User: The target is an Hpt domain-containing protein from Cohaesibacter.

Target sequence: MAEADGDVIDLSHLDRQTMGDVSLQVEVLKLFAQQIQGKAEGLDAGRSDLRDFAHSIKGAARGIGALRVARAAEALEQCEGDAAALIEALKQEMRLAVVEVETILAARGAGV

Starting antibody Fv, numbered sequentially along each chain: VH: EVQLVESGGGLVKPGGSLKLSCAASGFTFSFFSMSWVRQTPEKRLEWVAMIMAPKDKGYYPDSVKGRFTISRDNAKNTLYLQMSSLRSEDTAMYYCARSDIEYYFDYWGQGTLVTVSS VL: DIQMTQSPASQSASLGESVTITCLASQTINIELAWYQQKPGKSPQLLIYAANDLADGVPSRFSGSGSGTKFSFKISSLQAEDFVSYYCQQYYDTPYTFGGGTKLEIK

The predicted pose of the binder on its target:
């Protein structure tokens, strides 16, 4: 259930991780969006550290409940061949996550 | 390297108080959540307190709530546990432990022993 | 509270064998389970997080699996240093709770 193809950001997960502290949720969402945008810019098939790079994206995503990003990053981390399609799938999920974070922040009056 | 060093343990009578300290080094202390985890003489592990970064609010299980207070001094890279109204079942090795937003503990100190005995 | 039932409490095995340790959660914890090793006289050390991710520097003979309520920890090709204690821990929700531990003894 919690690992299903579902919400871009799992808000119940985020709430548990932040102990229901709304101001902390806003802070971690802002940091995640900045981090993911920067990592998306550096994500390409030519990286010699692609596996480690995907691993770091997976960890950041799991921490805040971006489970779709985490699954796409895991698929890339485990890839043993041509990664091009998996890189594009991950970039798409990262973009959707940033948009969803911005939507959540705006709804809370904490826009970028 | 990440290091966590606990101190302040000792022998105390029931109803007494102790304050434990944990000196942190090798990482940016203020970015991490910190916990106290204890191990009883029967070797059971129990989480007893957590303080989140960047908030100073402590979280506790019912067994110690109201008796234990976790705090931190980010300028001194030090975590504290103020224990009061101590009971014999509080006898344990007390560990300082580090986490981020996911609350598994990636680094632990060596522990400091607290013995509550009449 | 989420109860973690770890089994067996103790296990004997020989060098080179494999062993499996189980933790059962009283409710779903998704994949938010960690495994720790504790050598006598030392603090616990993280081996596995997120049910199956090895912590840095952990040998590949250690592995984990499971999701939801049932989790397994396996050591393949037991080495002498592996005959120590192991604990699971859920970090899904407070209070964060540990299994009762498994002491692994050389036969």
């Amino acid at each position: 259930m919690a690992e299903a193809d579902g919400d871009v950001i799992d808000l119940s997960h985020l709430d548990r991780q932040t102990m229901g502290d709304v101001s902390l949720q806003v802070e971690v969402l802002k940091l995640f969006a900045q981090q993911i945008q920067g990592k998306a810019e550096g994500l390409d098939a030519g990286r010699s550290d692609l596996r480690d790079f995907a691993h770091s994206i997976k960890g950041a995503a799991r921490g805040i409940g971006a489970l779709r990003v985490a699954r796409a990053a895991e698929a890339l981390e485990q890839c043993e061949g041509d990664a091009a399609a998996l890189i594009e799938a991950l970039k798409q999920e990262m973009r959707l996550a940033v948009v969803e974070v911005e939507t959540i922040l705006a709804a809370r009056g904490a826009g970028v | 390297e990440v290091q966590l060093v606990e101190s302040g343990g000792g022998l105390v009578k029931p109803g007494g108080s102790l304050k434990l300290s944990c000196a942190a080094s090798g990482f940016t202390f203020s970015f991490f959540s910190m916990s106290w985890v204890r191990q009883t003489p029967e070797k059971r592990l129990e989480w007893v307190a957590m303080i989140m970064a960047p908030k100073d609010k402590g979280y506790y299980p019912d067994s110690v709530k109201g008796r234990f207070t976790i705090s931190r001094d980010n300028a001194k890279n030090t975590l504290y546990l103020q224990m009061s109204s101590l009971r014999s079942e509080d006898t344990a090795m007390y560990y300082c432990a580090r986490s981020d937003i996911e609350y598994y503990f990636d680094y632990w100190g060596q522990g400091t022993l607290v013995t509550v005995s009449s | 509270d989420i109860q973690m039932t770890q089994s067996p409490a103790s296990q004997s095995a020989s060098l080179g064998e494999s062993v499996t340790i189980t933790c059962l959660a009283s409710q779903t914890i998704n994949i938010e389970l960690a495994w720790y090793q504790q050598k006598p006289g030392k603090s616990p050390q993280l081996l596995i997080y997120a049910a199956n991710d090895l912590a840095d520097g952990v040998p590949s003979r250690f592995s984990g699996s499971g999701s939801g309520t049932k989790f397994s920890f396996k050591i393949s090709s037991l080495q002498a240093e592996d005959f120590v204690s192991y604990y699971c821990q859920q970090y899904y929700d407070t209070p964060y709770t540990f299994g009762g531990g498994t002491k692994l003894e050389i036969k």

All structures here are modeled, so every effect on binding is a prediction rather than a measurement.

What happens on changing VL aspartate 53 to tyrosine?

Advisor: VL Asp53, in CDR-L2, forms salt bridges with target Lys58 and Arg62, though it also lies near the like-charged target Glu74. The change is expected to hurt badly, and the variant has no reliable modeled pose. Tyrosine removes the charge that pairs with both basic residues and adds bulk, which probably outweighs any relief from repulsion. The starting design remains the template.

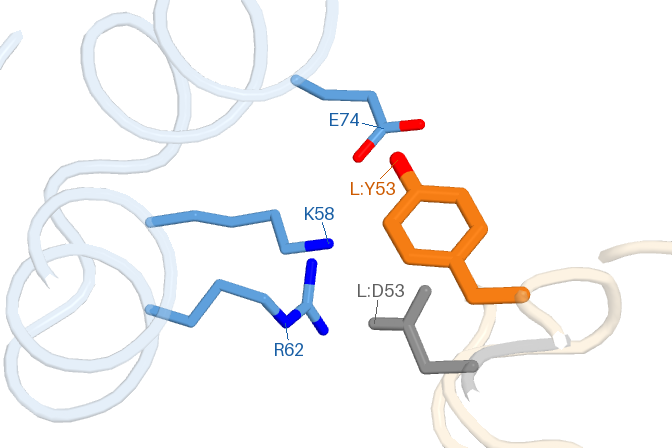
VL aspartate 53 to tyrosine, with the old side chain gray, the new one orange, and target Lys58, Arg62 and Glu74 blue. These views use one predicted model apiece and draw its polar contacts as dashes; the text counts only contacts that most of the models share.

User: What about VH tyrosine 103 to phenylalanine, with VL aspartate 53 to glutamate, tyrosine 91 to leucine and tyrosine 96 to asparagine?

Advisor: VH Tyr103 rests against target Gln17 and hydrogen bonds to its backbone. In VL, Asp53 makes its salt bridges, Tyr91 grazes target Gln17, and Tyr96 touches target Met19. This is a far poorer predicted binder, with no trustworthy pose. Lost hydroxyls and aromatic surface may matter, but no single change can be blamed.

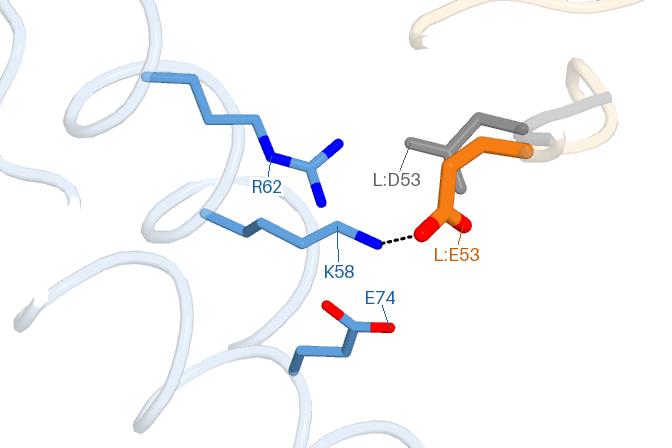
VL aspartate 53 to glutamate, beside target Lys58, Arg62 and Glu74.

User: And VL glutamate 32 to leucine?

Advisor: VL Glu32, in CDR-L1, forms a salt bridge with target Arg16. Leucine is expected to reduce affinity. It settles against target His13 instead, and a nonpolar side chain is plausibly a poor match for this polar patch.

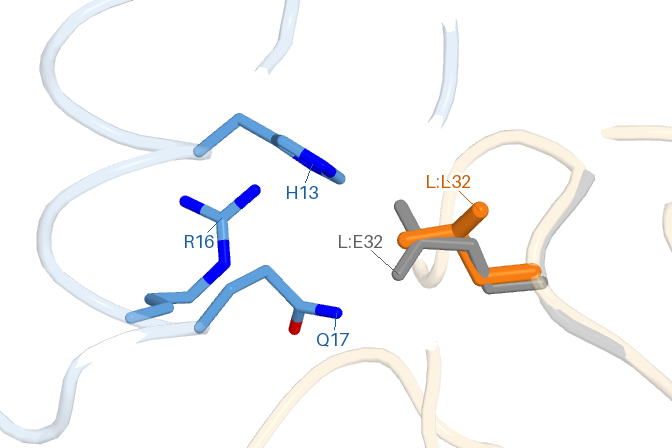
VL glutamate 32 to leucine, with target His13, Arg16 and Gln17.

User: How does VL glutamate 32 to valine fare?

Advisor: This replaces the same partner of target Arg16 and is predicted to be very harmful. The complex cannot be modeled with confidence. Valine is also nonpolar, and may be too short for the compensating contact that leucine finds.

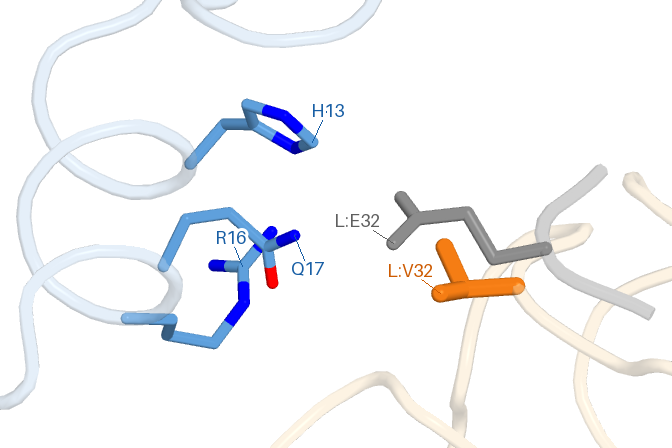
VL glutamate 32 to valine, near target His13, Arg16 and Gln17.

User: Suppose VH glutamate 102 goes to threonine, with VL glutamate 32 to aspartate, aspartate 53 to tyrosine and tyrosine 96 to arginine?

Advisor: VH Glu102 lies against target Arg62 and Gly63, the two VL acids make their salt bridges, and VL Tyr96 contacts target Met19. Together the changes are expected to reduce affinity sharply, leaving the pose uncertain. Tyrosine at VL 53 is damaging alone, so this says little about the others.

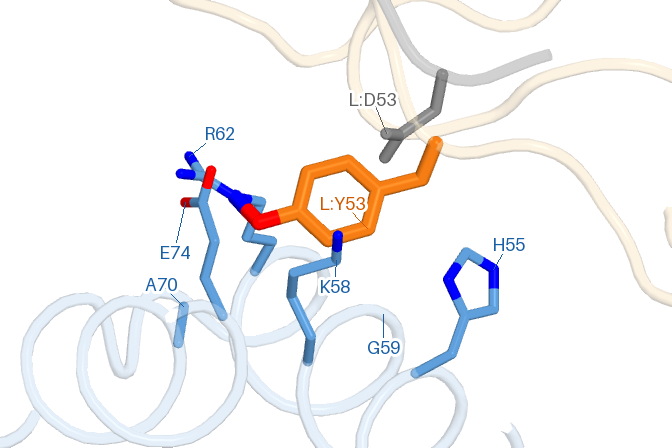
VL aspartate 53 to tyrosine, among target His55, Lys58, Arg62 and Glu74.

User: What does VH glutamate 102 to serine do alone?

Advisor: This shortens the CDR-H3 side chain that meets target Arg62 and Gly63. It is predicted to be harmless but no improvement, so the template stays. Serine only brushes target Gln17 and Gly63, and VL Glu32 loses its salt bridge to target Arg16. Apparently neither that bridge nor the long side chain at VH 102 is essential here.

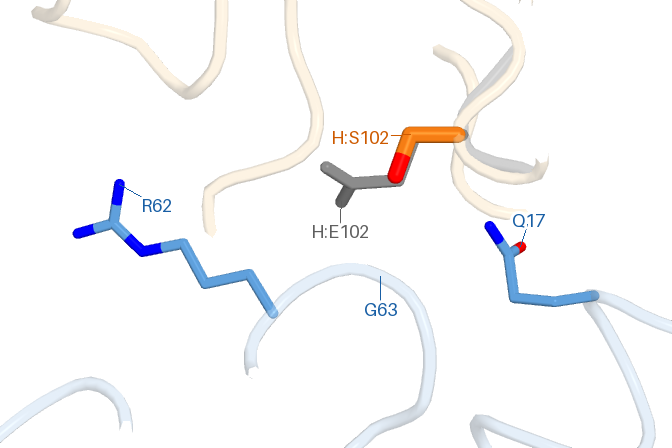
VH glutamate 102 to serine, with target Gln17, Arg62 and Gly63.

User: How about VH methionine 52 to phenylalanine, proline 54 to leucine and isoleucine 101 to valine, plus VL threonine 94 to serine?

Advisor: In CDR-H2, VH Met52 touches target Thr18, Met19 and Leu24, and VH Pro54 touches that same leucine. VH Ile101 contacts target Gln17, Val28 and Gly63, while VL Thr94 meets target Met19. The variant is a better predicted binder and becomes the template.

VH Phe52 and VL Ser94 keep their predecessors' partners, while VH Leu54 reaches target Glu27, Val28 and Leu31. VH Val101 retains a backbone hydrogen bond to target Gln17 but packs only against target Gly63. Elsewhere, VH Trp47 gains contact with target Met19, VH Tyr59 hydrogen bonds to target Asp21, and the VL Glu32 salt bridge disappears. Broader hydrophobic coverage may explain the gain, though no change is isolated.

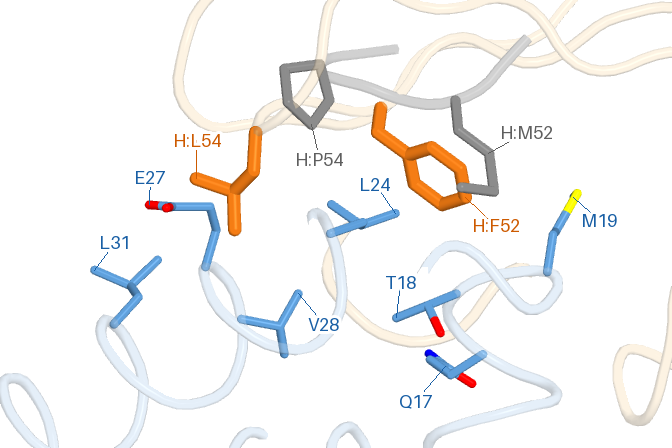
VH methionine 52 to phenylalanine and proline 54 to leucine, with target Thr18, Met19, Leu24, Glu27, Val28 and Leu31.

User: What follows from VH serine 33 to asparagine?

Advisor: VH Ser33, in CDR-H1, has no consistent contact with the target. The change is expected to help, and it joins the template. Asparagine makes no lasting contact either, while VH Phe52 loses target Thr18 and VH Glu102 loses target Gly63. The contacts do not explain the gain.

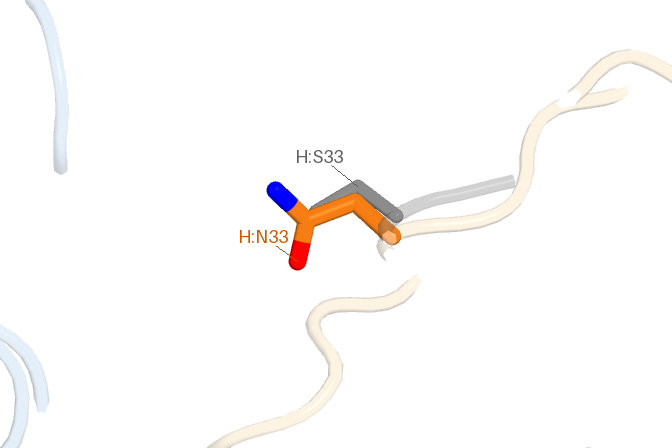
VH serine 33 to asparagine, with no target residue near enough to draw.

User: What of VH phenylalanine 52 to asparagine, tyrosine 59 to lysine and tyrosine 103 to valine, with VL aspartate 53 to tyrosine?

Advisor: Between them, the three VH rings contact target Gln17, Met19, Asp21 and Leu24, while VL Asp53 pairs with target Lys58 and Arg62. The combination is predicted to be severely harmful, and no dependable pose emerges. Removing the rings may cost packing, but the VL change could be enough by itself.

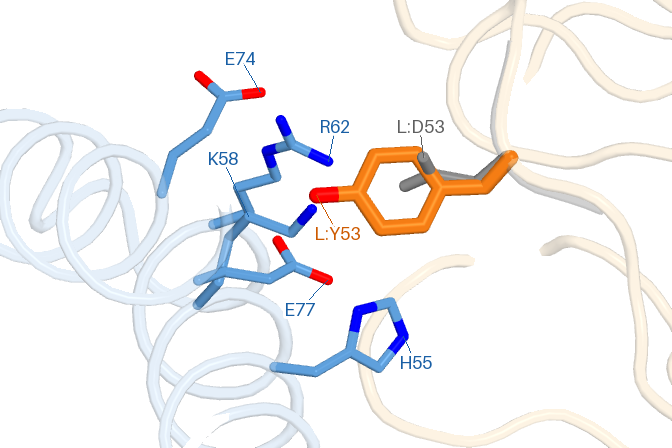
VL aspartate 53 to tyrosine, overlaid on the template's pose near target His55, Lys58, Arg62 and Glu74.

User: And VH serine 99 to valine?

Advisor: VH Ser99, in CDR-H3, makes no stable target contact. Valine is expected to enhance affinity and is carried forward. It also stays off the target, but VH Val101 shifts from target Gly63 to Gly59 and Ala60, VH Phe52 regains target Thr18, and VH Tyr103 loses its hydrogen bond to the target Gln17 backbone. The branched side chain may act indirectly by shaping the loop.

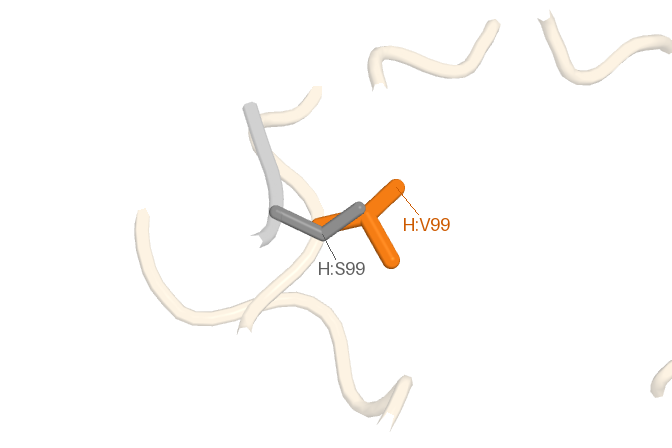
VH serine 99 to valine, with no target residue within drawing range.

User: What about VH glutamate 102 to leucine?

Advisor: In this template, VH Glu102 lies against target Gly59 and forms a salt bridge with target Arg62. Leucine is expected to hurt greatly, and the binder's placement becomes unreliable. Since serine is tolerated in the starting design, lost charge may not be the whole reason. A bulky nonpolar group may sit poorly beside the arginine, or the bridge may matter more now.

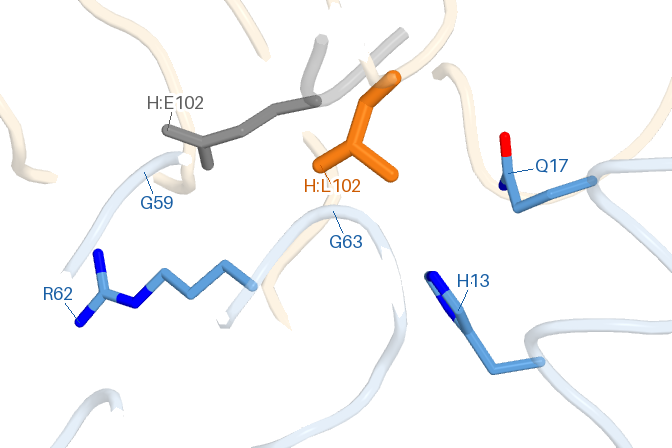
VH glutamate 102 to leucine, with target Gln17, Gly59, Arg62 and Gly63.

User: How does VL tyrosine 91 to tryptophan compare?

Advisor: VL Tyr91, in CDR-L3, now hydrogen bonds through its backbone to target Gln17. Tryptophan gives a much poorer predicted binder. That bond survives, and VH Val101 loses touch with target Ala60, which hardly explains so large a drop. The bigger ring might disturb neighboring loops.

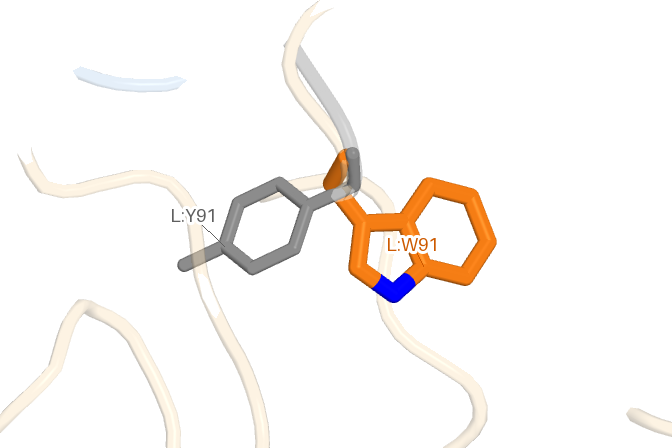
VL tyrosine 91 to tryptophan, with no target residue close enough to show.

User: Suppose VH tyrosine 59 goes to asparagine and tyrosine 103 to serine, with VL tyrosine 92 to glutamine and aspartate 93 to tyrosine?

Advisor: VH Tyr59 contacts target Met19 and Asp21, and VH Tyr103 covers target Gln17 and Gly63. VL Tyr92 hydrogen bonds to target Arg16 and Gln17, and VL Asp93 leans on that arginine. The set is expected to reduce affinity steeply, with no credible pose. Trading three tyrosines for smaller polar residues probably removes useful packing, though their shares cannot be separated.

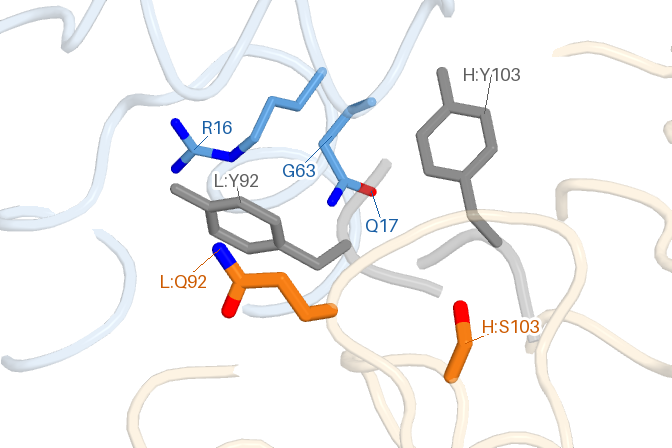
VL tyrosine 92 to glutamine and VH tyrosine 103 to serine, with target Arg16, Gln17 and Gly63.

User: What about VH phenylalanine 52 to isoleucine and tyrosine 59 to methionine, with VL tyrosine 49 to aspartate and aspartate 93 to glutamate?

Advisor: Both VH rings lie against target Met19. The framework residue VL Tyr49 hydrogen bonds to target His55, and VL Asp93 touches target Arg16. These changes are predicted to be highly harmful, and the new contacts are too uncertain to describe. The aliphatic replacements may fit less well than rings, or the short aspartate may fail to reach the histidine.

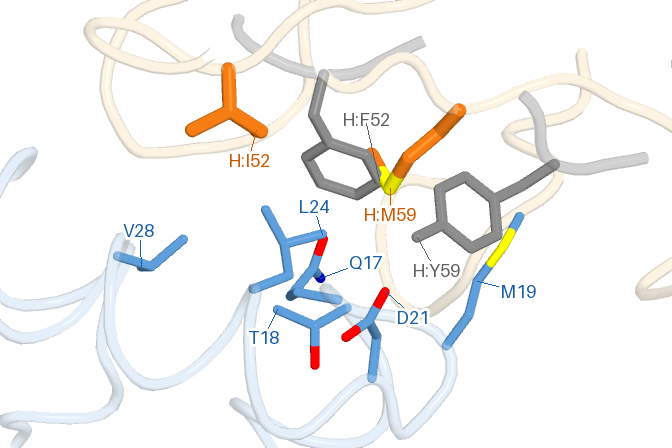
VH phenylalanine 52 to isoleucine and tyrosine 59 to methionine, with target Thr18, Met19, Asp21 and Leu24.

User: And VL alanine 50 to proline?

Advisor: VL Ala50, in CDR-L2, only skims target Arg62. Proline is expected to hurt. It packs against that arginine, but VH Val101 loses target Ala60, and VL Glu32 loses a hydrogen bond to target Gln17. Its rigid ring may buy local contact at the expense of the wider fit.

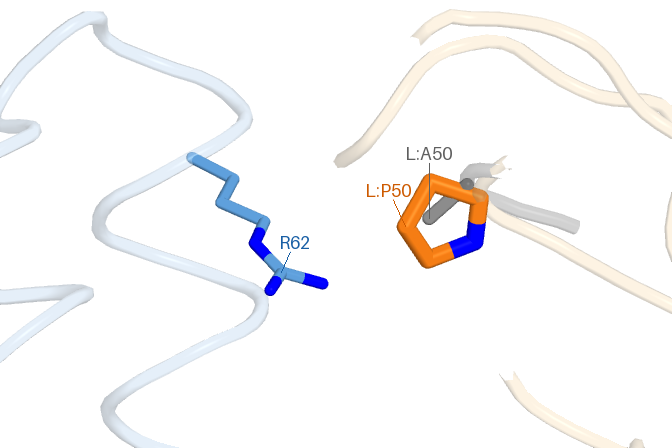
VL alanine 50 to proline, beside target Arg62.

User: How about VH tyrosine 103 to serine, with VL aspartate 93 to arginine, serine 94 to leucine and tyrosine 96 to glutamate?

Advisor: VH Tyr103 and VL Tyr96 both engage target Gln17, VL Ser94 and Tyr96 touch target Met19, and VL Asp93 meets target Arg16. The variant is a far poorer predicted binder, without a convincing pose. Possible causes include lost aromatic packing, arginine facing arginine, and a charge beside the methionine.

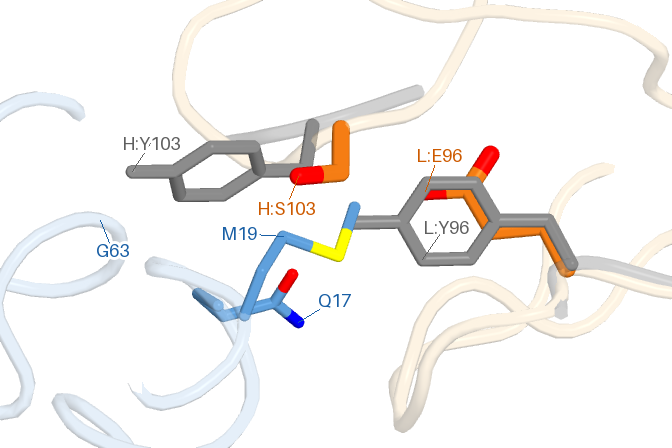
VH tyrosine 103 to serine and VL tyrosine 96 to glutamate, overlaid on the template's pose with target Gln17, Met19 and Gly63.

User: What of VH leucine 54 to histidine and glutamate 102 to histidine, with VL tyrosine 49 to histidine and tyrosine 92 to glutamate?

Advisor: VH Leu54 covers target Glu27, Val28 and Leu31, and VH Glu102 pairs with target Arg62. VL Tyr49 bonds to target His55, and VL Tyr92 to target Arg16 and Gln17. The changes are expected to hurt severely, and the pose is unresolved. They probably disrupt hydrophobic and polar contacts at once, so the cause cannot be narrowed down.

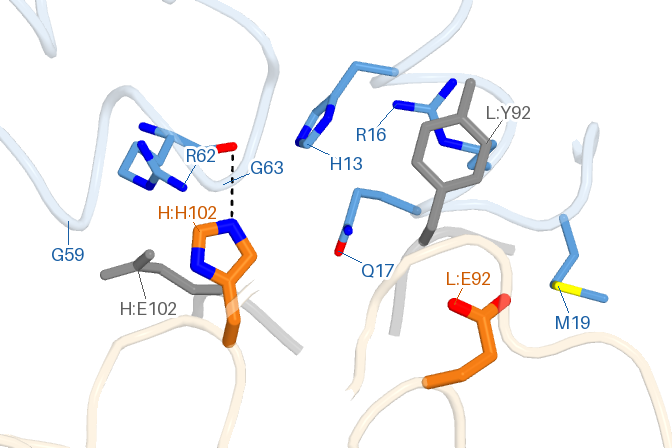
VH glutamate 102 to histidine and VL tyrosine 92 to glutamate, with target Arg16, Gln17, Gly59 and Arg62.

User: Which design comes out best overall?

Advisor: It carries VH methionine 52 to phenylalanine, proline 54 to leucine, isoleucine 101 to valine, serine 33 to asparagine and serine 99 to valine, plus VL threonine 94 to serine. It is a far better predicted binder than the start, with a confidently modeled interface.

Its sequence is: VH: EVQLVESGGGLVKPGGSLKLSCAASGFTFSFFNMSWVRQTPEKRLEWVAMIFALKDKGYYPDSVKGRFTISRDNAKNTLYLQMSSLRSEDTAMYYCARVDVEYYFDYWGQGTLVTVSS VL: DIQMTQSPASQSASLGESVTITCLASQTINIELAWYQQKPGKSPQLLIYAANDLADGVPSRFSGSGSGTKFSFKISSLQAEDFVSYYCQQYYDSPYTFGGGTKLEIK

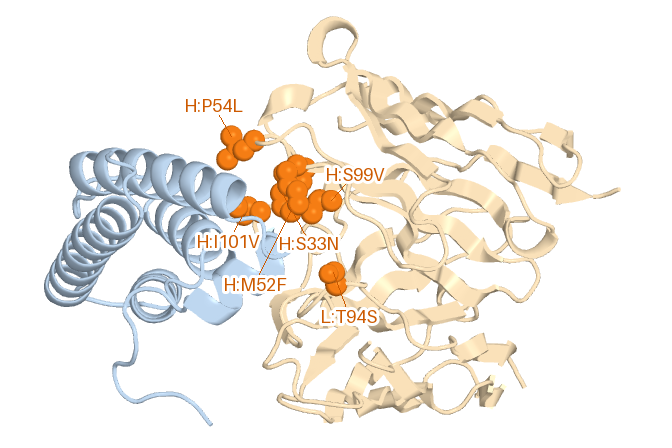
The whole complex, with the target pale blue, the binder pale orange, and side chains that differ from the start as orange spheres.

User: What does this target want from a binder?

Advisor: The predictions favor aromatic packing around target Met19, from VH Trp47, Phe52 and Tyr59 and VL Tyr96, with hydrophobic VH Leu54 extending to target Val28 and Leu31. Target Arg16 and Gln17 are held by hydrogen bonds from VL Glu32, Tyr92, Tyr96 and the Tyr91 backbone, with VH Tyr103 packed alongside. Many of these residues change only in groups, so their individual importance is uncertain.

Facing target Lys58 and Arg62, the predictions favor aspartate at VL 53 and a polar or acidic residue at VH 102, with VL Tyr49 bonding to target His55 nearby. They also favor VH Asn33 and Val99, which lack steady target contact.

They argue against nonpolar side chains at VL 32 or VH 102, tyrosine at VL 53, tryptophan at VL 91, proline at VL 50, and replacing several interface aromatics at once.